# Fitting an antibody to a charged site on a DUF6471 domain

How do you grip a surface that is greasy and charged at once? This site, on a DUF6471 domain-containing protein from Campylobacterota, mixes methionine, leucine and phenylalanine with lysines, an arginine and two acids. A binder must cover the hydrophobic parts without stranding the charges.

Target: MNKEEVTKHVKQVIKMEMLKKDINFVELRKMMEEKGYNYSLDAIRQKVGRGTYDARFLFEFTDSLDLDVKFVDKE

Starting antibody Fv: VH: QVQLQQSGPELVRPGVSVKISCKGSGYNIKLYSTHWVKQSHAESLEWIGVILADIDLSNYNQKFKDKATMTVDISSSTAYLELARLTSEDSAIYYCAREIGLTERGLYWGQGTLVTVSS VL: DIVMTQTPKFLLVSAGDKVTITCKASQSVNNYFTWYQQKPGQSPKLLIYYASNRYTGVPDRFTGSGYGTDFTFTISTVQAEDLAVYFCQQYYSLPNTFGGGTKVEIK

Modelled complex:
């Protein structure tokens, strides 16, 4: 993948899980807050929208949605 | 009160396109996903896709990727489904539906739009 | 795609009978599973969400159960107004998919 494709993939990782569960950013913030992860609405929108989130945020997101992170080999 | 009002029936010739509207009232359409479903006959429901404006993302069933285009106009609180290059196989009732919420998960459906493609 | 195999396709019953409908998913959908009722000339209406929870206003005679791949929907004492097609749906993964429907008719 080139740079633009990687950036698109990073943005979509979180958004696709949100779409599957019909979660908007307001609801995501509430779910994260319930797990003790406190971000402003603008911070969440920015991190997800720009694809600038770090690995900590990714694991906080998946924990908030009761998801595990798995690595699978390409076929 | 949440209401989904769809545009009226379409009777069209093969090869043309149609654009179905779904006006949502009583809620902010930006914040709730809109689903589209095709019913070809009484026992055939096919999920077309989902669009959520708040996260700027849509996803289509692969069967409909080259057939259907979903859009949302936030200012008019209206979702649209455009169906391209219609054939007789596209004759069906098309529903828009809104996700009810996180607590009671499921769809609240519009009244449906009958599309008839004349032979 | 997750295939939902719904059985039976058709039931002809008497008022007061118990109706049982099953859906099998081709892979686990956990409890991300709904039942819809579609009366003649109407759009589908939600009956059961999360496999077993009745939606607001749904009568007690409608119940759902299951987890994973095997799901059951029951009408304990069917009434004349329950004449409809019933659909299962999974929303665990995209595309969301529906069962083929069960038409319930009352003698």
């Amino acid at each position: 993948m080139n740079k633009e494709e990687v950036t698109k993939h990073v943005k979509q990782v979180i958004k696709m899980e949100m779409l599957k569960k019909d979660i908007n950013f307001v609801e995501l913030r509430k779910m994260m807050e319930e797990k003790g992860y406190n971000y402003s609405l603008d911070a969440i929108r920015q991190k997800v929208g720009r694809g600038t989130y770090d690995a900590r945020f990714l694991f906080e997101f998946t924990d908030s949605l009761d998801l595990d992170v798995k690595f699978v080999d390409k076929e | 009160q949440v209401q989904l009002q769809q545009s009226g029936p379409e009777l069209v010739r093969p090869g043309v396109s149609v654009k179905i509207s779904c006006k949502g009232s009583g809620y902010n359409i930006k914040l709730y996903s809109t689903h589209w479903v095709k019913q070809s006959h009484a026992e055939s429901l096919e999920w077309i896709g989902v669009i959520l404006a708040d996260i700027d993302l849509s996803n289509y069933n692969q069967k409909f990727k080259d057939k259907a285009t979903m859009t949302v106009d936030i200012s008019s609180s209206t979702a649209y489904l455009e169906l391209a290059r219609l054939t007789s196989e596209d004759s069906a009732i098309y529903y828009c539906a809104r996700e009810i919420g996180l607590t009671e998960r499921g769809l609240y459906w519009g009244q449906g739009t009958l599309v008839t493609v004349s032979s | 795609d997750i295939v939902m195999t719904q059985t039976p396709k058709f039931l002809l019953v008497s008022a007061g009978d118990k109706v049982t409908i099953t859906c099998k998913a081709s892979q686990s959908v956990n409890n991300y599973f709904t039942w819809y009722q579609q009366k003649p000339g109407q759009s589908p209406k939600l009956l059961i969400y999360y496999a077993s929870n009745r939606y607001t206003g749904v009568p007690d005679r409608f119940t759902g159960s299951g987890y994973g791949t095997d799901f059951t929907f029951t009408i304990s004492t069917v009434q004349a107004e329950d004449l409809a097609v019933y659909f299962c749906q999974q929303y665990y993964s995209l595309p969301n998919t529906f069962g083929g429907g069960t038409k319930v008719e009352i003698k």

Heavy-chain residues carry H:, light-chain residues L:, and target residues no prefix; numbering is sequential along each chain. Every structure and outcome here, however plausible, is computed rather than measured. Each mutant is compared with the baseline, the best design so far.

## CDR-H2 and the surrounding loops

H:Ile55 hydrogen-bonds to Lys15 through its backbone and packs against Lys15, Met18, Leu19 and Phe25. H:Leu57 covers Lys15, Met16 and Leu19, while H:Arg105 holds Lys21. Are valine, phenylalanine and methionine in their respective places an upgrade?

Result: No, a large predicted downgrade. No reliable binding pose emerges, and the three mutations cannot be judged separately.

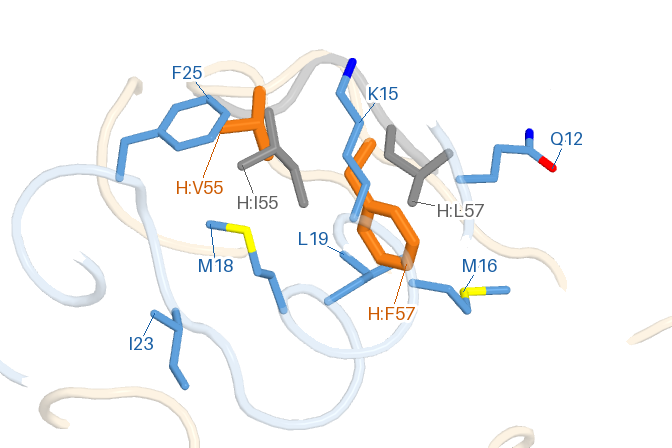
Valine at H:55 and phenylalanine at H:57 overlaid on the baseline pose near Lys15, Met16 and Leu19, with old side chains gray, new ones orange and target residues blue. In every panel, a dashed line is a polar contact in that particular model; some don't hold up in repeat predictions, and the text doesn't count them.

L:Tyr32 hydrogen-bonds to Lys21, and L:Tyr91 grazes Lys20. Is it favourable to put methionine in place of L:Tyr32, aspartate in place of L:Tyr91 and asparagine in place of H:Leu57?

Result: No, strongly unfavourable in the prediction. The pose is again uncertain. Lost hydrophobic cover or an acid near Asp22 could contribute.

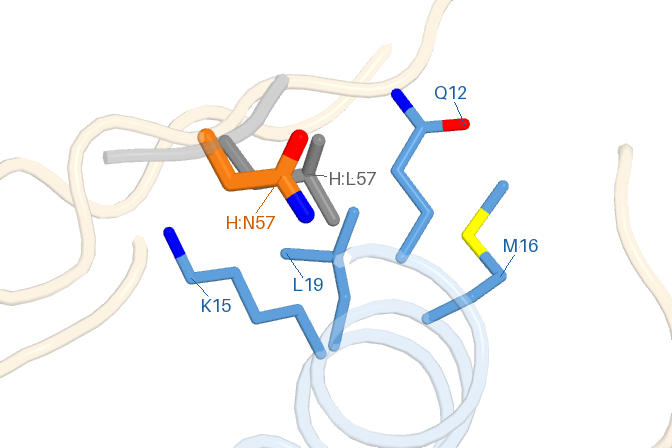
Asparagine at H:57 overlaid on the baseline pose near Lys15, Met16 and Leu19.

H:Asn59 rests on Met16. How does methionine in its place alter recognition?

Result: Predicted recognition worsens. The Met16 contact persists, but L:Tyr32 loses its hydrogen bond to Lys21, a distant effect the local packing does not explain.

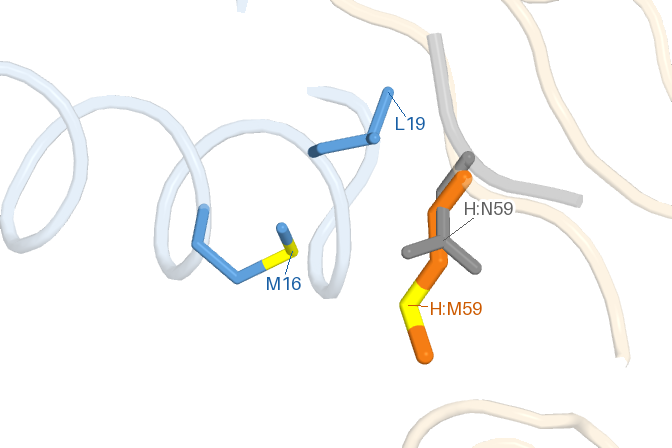
Methionine at H:59 beside Met16 and Leu19.

Return to H:Ile55, nestled against Met18, Leu19 and Phe25. Is glutamine in its place an upgrade?

Result: No, a large computed downgrade, with no dependable pose. A polar amide probably suits this hydrophobic patch poorly.

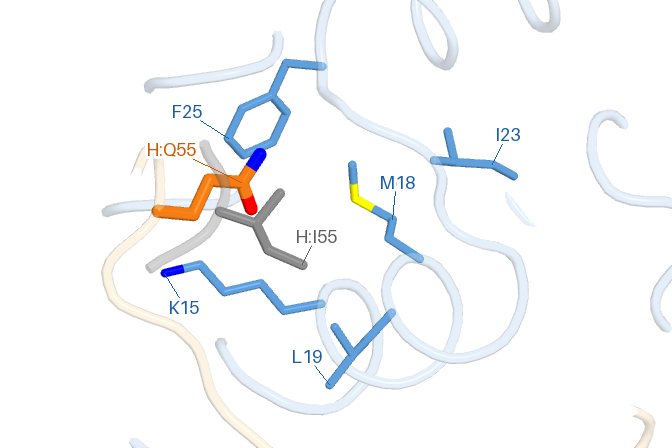
Glutamine at H:55 overlaid on the baseline pose near Met18, Leu19 and Phe25.

H:Leu31 packs on Asn24 and makes a backbone hydrogen bond to it. H:Leu52 brushes Leu19, Ile23 and Asn24, and H:Leu102 lies against Glu27. Do histidine, phenylalanine and arginine in their respective places favour binding?

Result: No, they are predicted to be unfavourable. The binder shifts: histidine bonds to Arg45, phenylalanine meets Lys15 and Met16, and arginine only skims Asp22 and Glu27. H:Ser33 and H:His35 lose their hydrogen bonds to Asp22, which may outweigh the new contacts.

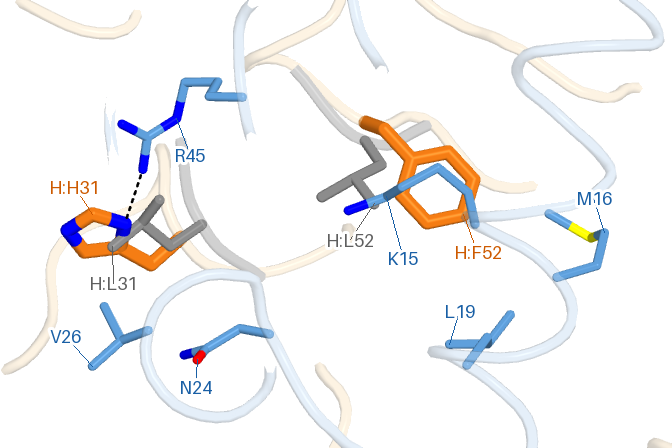
Histidine at H:31 and phenylalanine at H:52 near Lys15, Met16, Asn24 and Arg45, with the old binder overlaid on the new pose.

How does aspartate in place of H:Asn59, the neighbour of Met16, alter recognition?

Result: Predicted recognition improves, and this mutant becomes the baseline. Aspartate still touches Met16, and H:Ser33 now packs against Asp22, although H:Glu99 approaches the like-charged Glu27. These contacts offer no clear explanation.

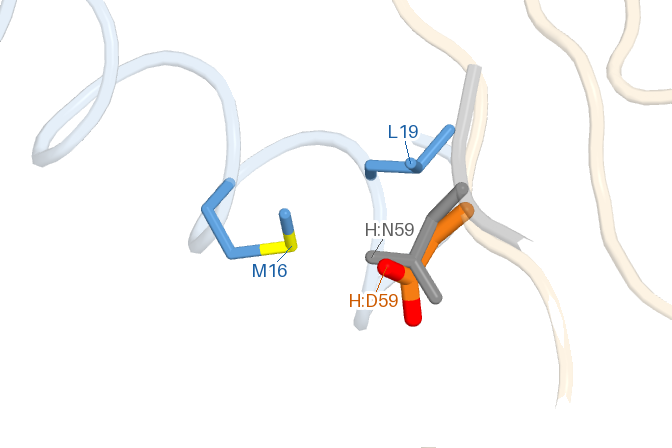
Aspartate at H:59 beside Met16 and Leu19.

H:Leu57 still spans Lys15, Met16 and Leu19. Is alanine in its place an upgrade?

Result: No, a large predicted downgrade, without a trustworthy pose. A lone methyl group presumably gives up packing that this baseline depends on.

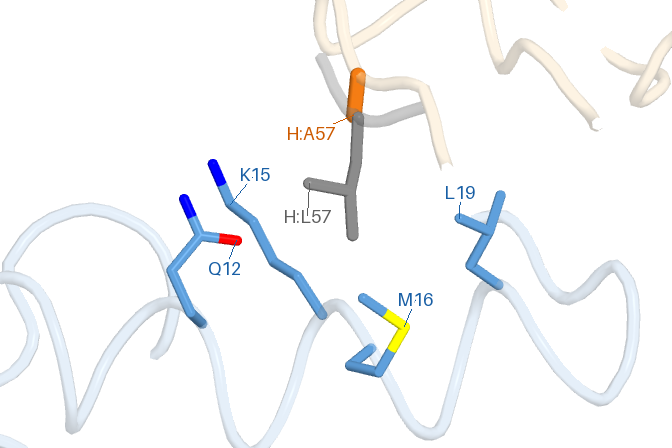
Alanine at H:57 overlaid on the baseline pose near Lys15, Met16 and Leu19.

## Across the heavy and light chains

Now combine alanine in place of H:Leu57 with arginine in place of L:Tyr91, which scarcely reaches Lys20. Is the pair favourable?

Result: Yes, favourable in the model, and both mutations enter the baseline. Alanine only grazes Lys15 and Leu19, but arginine forms a salt bridge with Asp22. Arginine is the sole difference from the previous mutant, so it earns the credit, probably by supplying an anchor that makes the leucine dispensable.

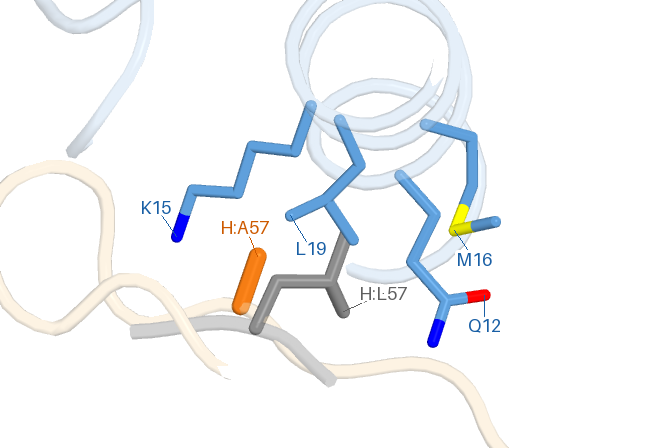
Alanine at H:57 near Lys15, Met16 and Leu19.

L:Arg91 now pairs with Asp22, and H:Leu102 leans on Glu27. How does valine in place of each alter recognition?

Result: Predicted recognition worsens sharply, and no convincing pose is found. Valine cannot form the salt bridge, a likely cause, though the shorter side chain at H:102 may also matter.

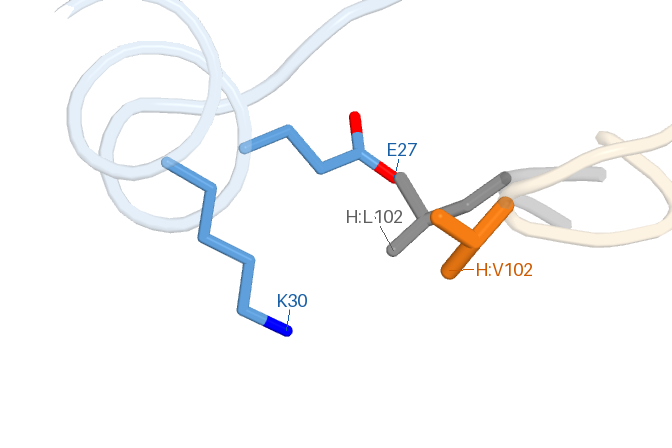
Valine at H:102 overlaid on the baseline pose near Glu27 and Lys30.

H:Asp59 sits against Met16. Is asparagine in its place, restoring the starting residue, an upgrade?

Result: Yes, a predicted upgrade, and the baseline takes it. The Met16 contact stays, leaving no visible reason for the gain. The preference has reversed since the mutations at H:57 and L:91, so it appears to depend on context.

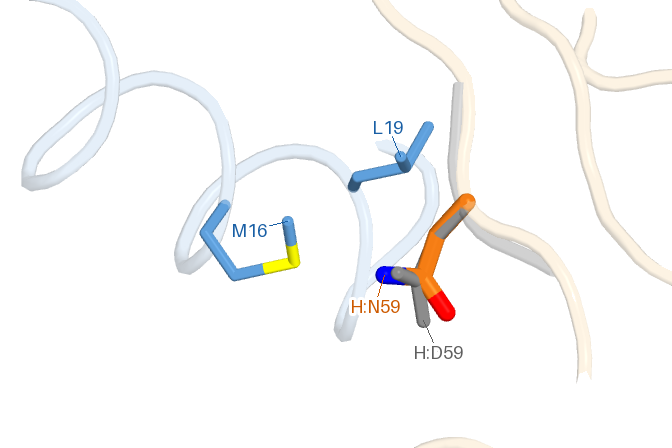
Asparagine at H:59 beside Met16 and Leu19.

H:Ser58 lightly touches Leu19, H:Asn59 meets Met16, and H:Leu102 meets Glu27. Are phenylalanine, methionine and arginine in their respective places favourable?

Result: Neutral in the prediction, so the baseline stands. Phenylalanine makes little contact, methionine stays on Met16, and arginine bridges to Glu27 and packs on Met31. Asp22 gains a backbone hydrogen bond from H:Ser33 but loses its bonds to H:His35 and L:Arg91. Gains and losses may cancel.

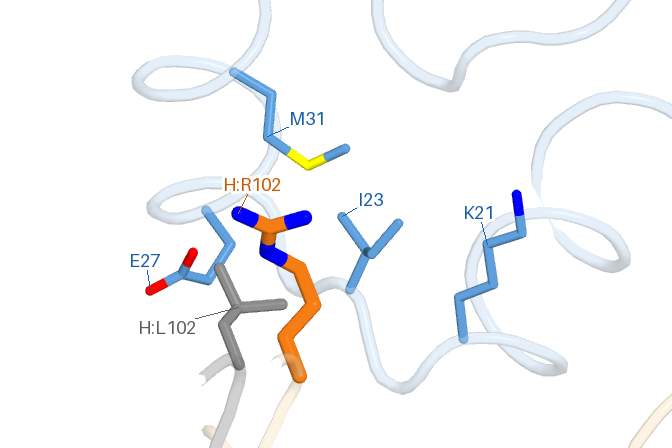
Arginine at H:102 near Lys21, Glu27 and Met31.

How is recognition altered by arginine in place of H:Ser58, at the edge of Leu19, together with glutamine in place of L:Arg91, the partner of Asp22?

Result: Predicted recognition worsens greatly. The new arginine merely brushes Leu19, and glutamine merely brushes Lys20. Asp22 loses both the salt bridge and its H:His35 hydrogen bond, plausibly the main cost, with no new bridge to compensate.

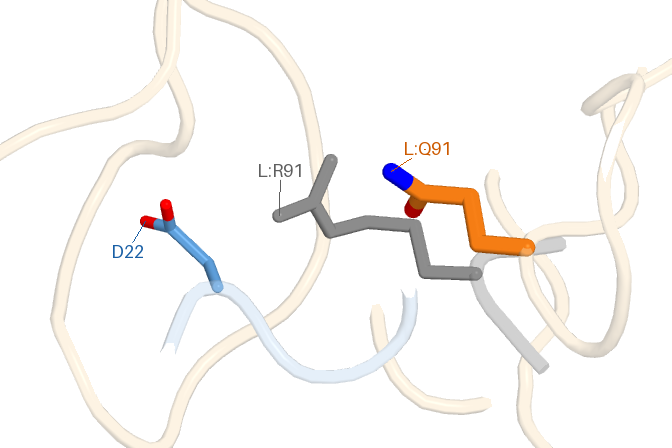
Glutamine at L:91 near Asp22.

## The CDR3 loops

H:Arg105 packs on Lys21, bonds to its backbone and, in this baseline, forms a salt bridge with Asp22. Is glutamine in its place an upgrade?

Result: No, more of a predicted sidegrade, and it is not kept. Glutamine retains only a glancing contact with Lys21. Perhaps this bridge is expendable because L:Arg91 already serves Asp22.

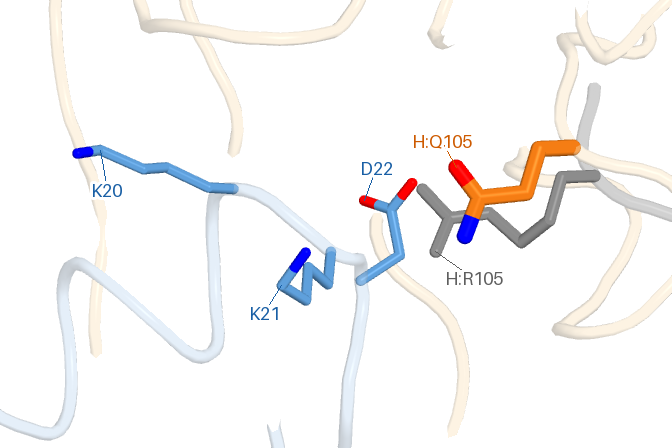
Glutamine at H:105 near Lys20, Lys21 and Asp22.

H:Glu99 presses against Asp22, acid against acid, while H:Ile100 and L:Asn96 make no lasting target contact. Are isoleucine, leucine and arginine in their respective places favourable?

Result: Yes, computed to be favourable, and all three join the baseline. H:Ile99 packs on Asp22, and H:Leu100 takes over Glu27 as H:Leu102 moves to Lys21. L:Arg96 bridges to Asp22, packs on Lys20 and bonds to its backbone. New backbone hydrogen bonds link H:Gly101 to Asp22 and H:Asp56 to Lys15. Trading repulsion for attraction is a likely explanation, but no single mutation can claim the gain.

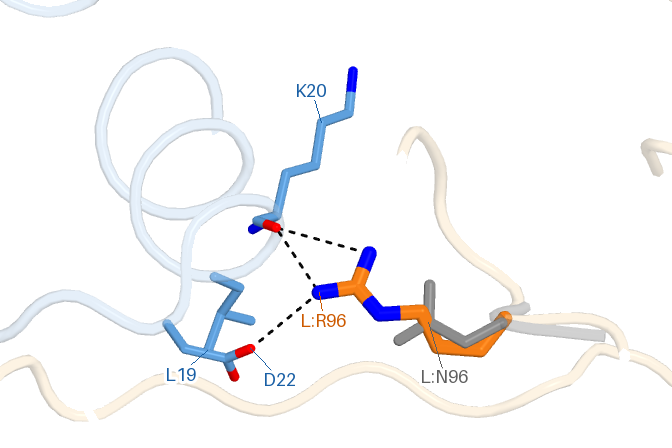
Arginine at L:96 near Leu19, Lys20 and Asp22.

L:Tyr92 makes only faint contact with Lys20. How does tryptophan in its place alter recognition?

Result: Predicted recognition is essentially unchanged, and tyrosine stays. The larger ring remains just as peripheral, probably too far out to matter.

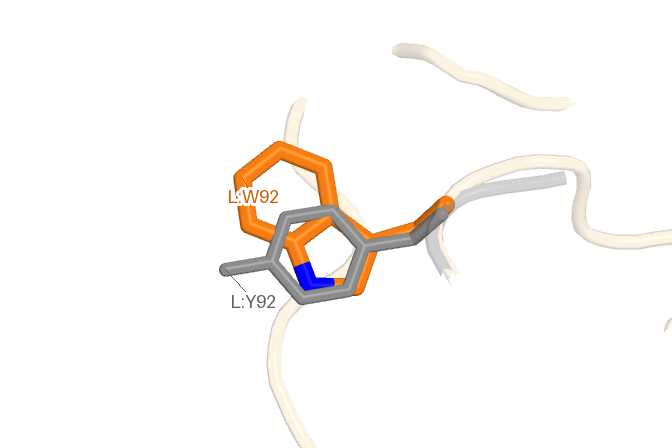
Tryptophan at L:92, with no target residue close enough to be drawn.

## The whole interface

The best design carries H:Ala57, H:Ile99, H:Leu100, L:Arg91 and L:Arg96. It is predicted to be far better than the start, with a confidently modelled interface.

Final design: VH: QVQLQQSGPELVRPGVSVKISCKGSGYNIKLYSTHWVKQSHAESLEWIGVILADIDASNYNQKFKDKATMTVDISSSTAYLELARLTSEDSAIYYCARILGLTERGLYWGQGTLVTVSS VL: DIVMTQTPKFLLVSAGDKVTITCKASQSVNNYFTWYQQKPGQSPKLLIYYASNRYTGVPDRFTGSGYGTDFTFTISTVQAEDLAVYFCQQRYSLPRTFGGGTKVEIK

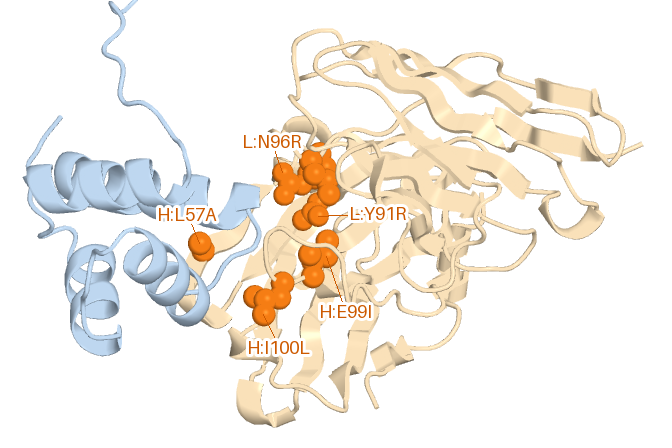
The final complex, with the target pale blue, the binder pale orange and side chains that differ from the start as orange spheres.

So what does this target want? The predictions favour surrounding Asp22 with complementary partners: arginine at L:91, most clearly, and hydrogen bonds from H:Ser33 and H:His35. Arginine at L:96, a nonpolar residue at H:99 and leucine at H:100 are supported as a group.

They also favour hydrophobic isoleucine at H:55, against Met18, Leu19 and Phe25. Nearby, H:Asp54 pairs with Arg45, though no mutant tests it. H:57 can be small when L:Arg91 is present, H:59 does best with asparagine in that setting, and H:105 and L:92 tolerate the substitutions tried.

The predictions argue against a polar side chain at H:55, trimming H:57 without another anchor, and giving up bonds to Asp22 from H:His35 and L:Arg91 with nothing in return.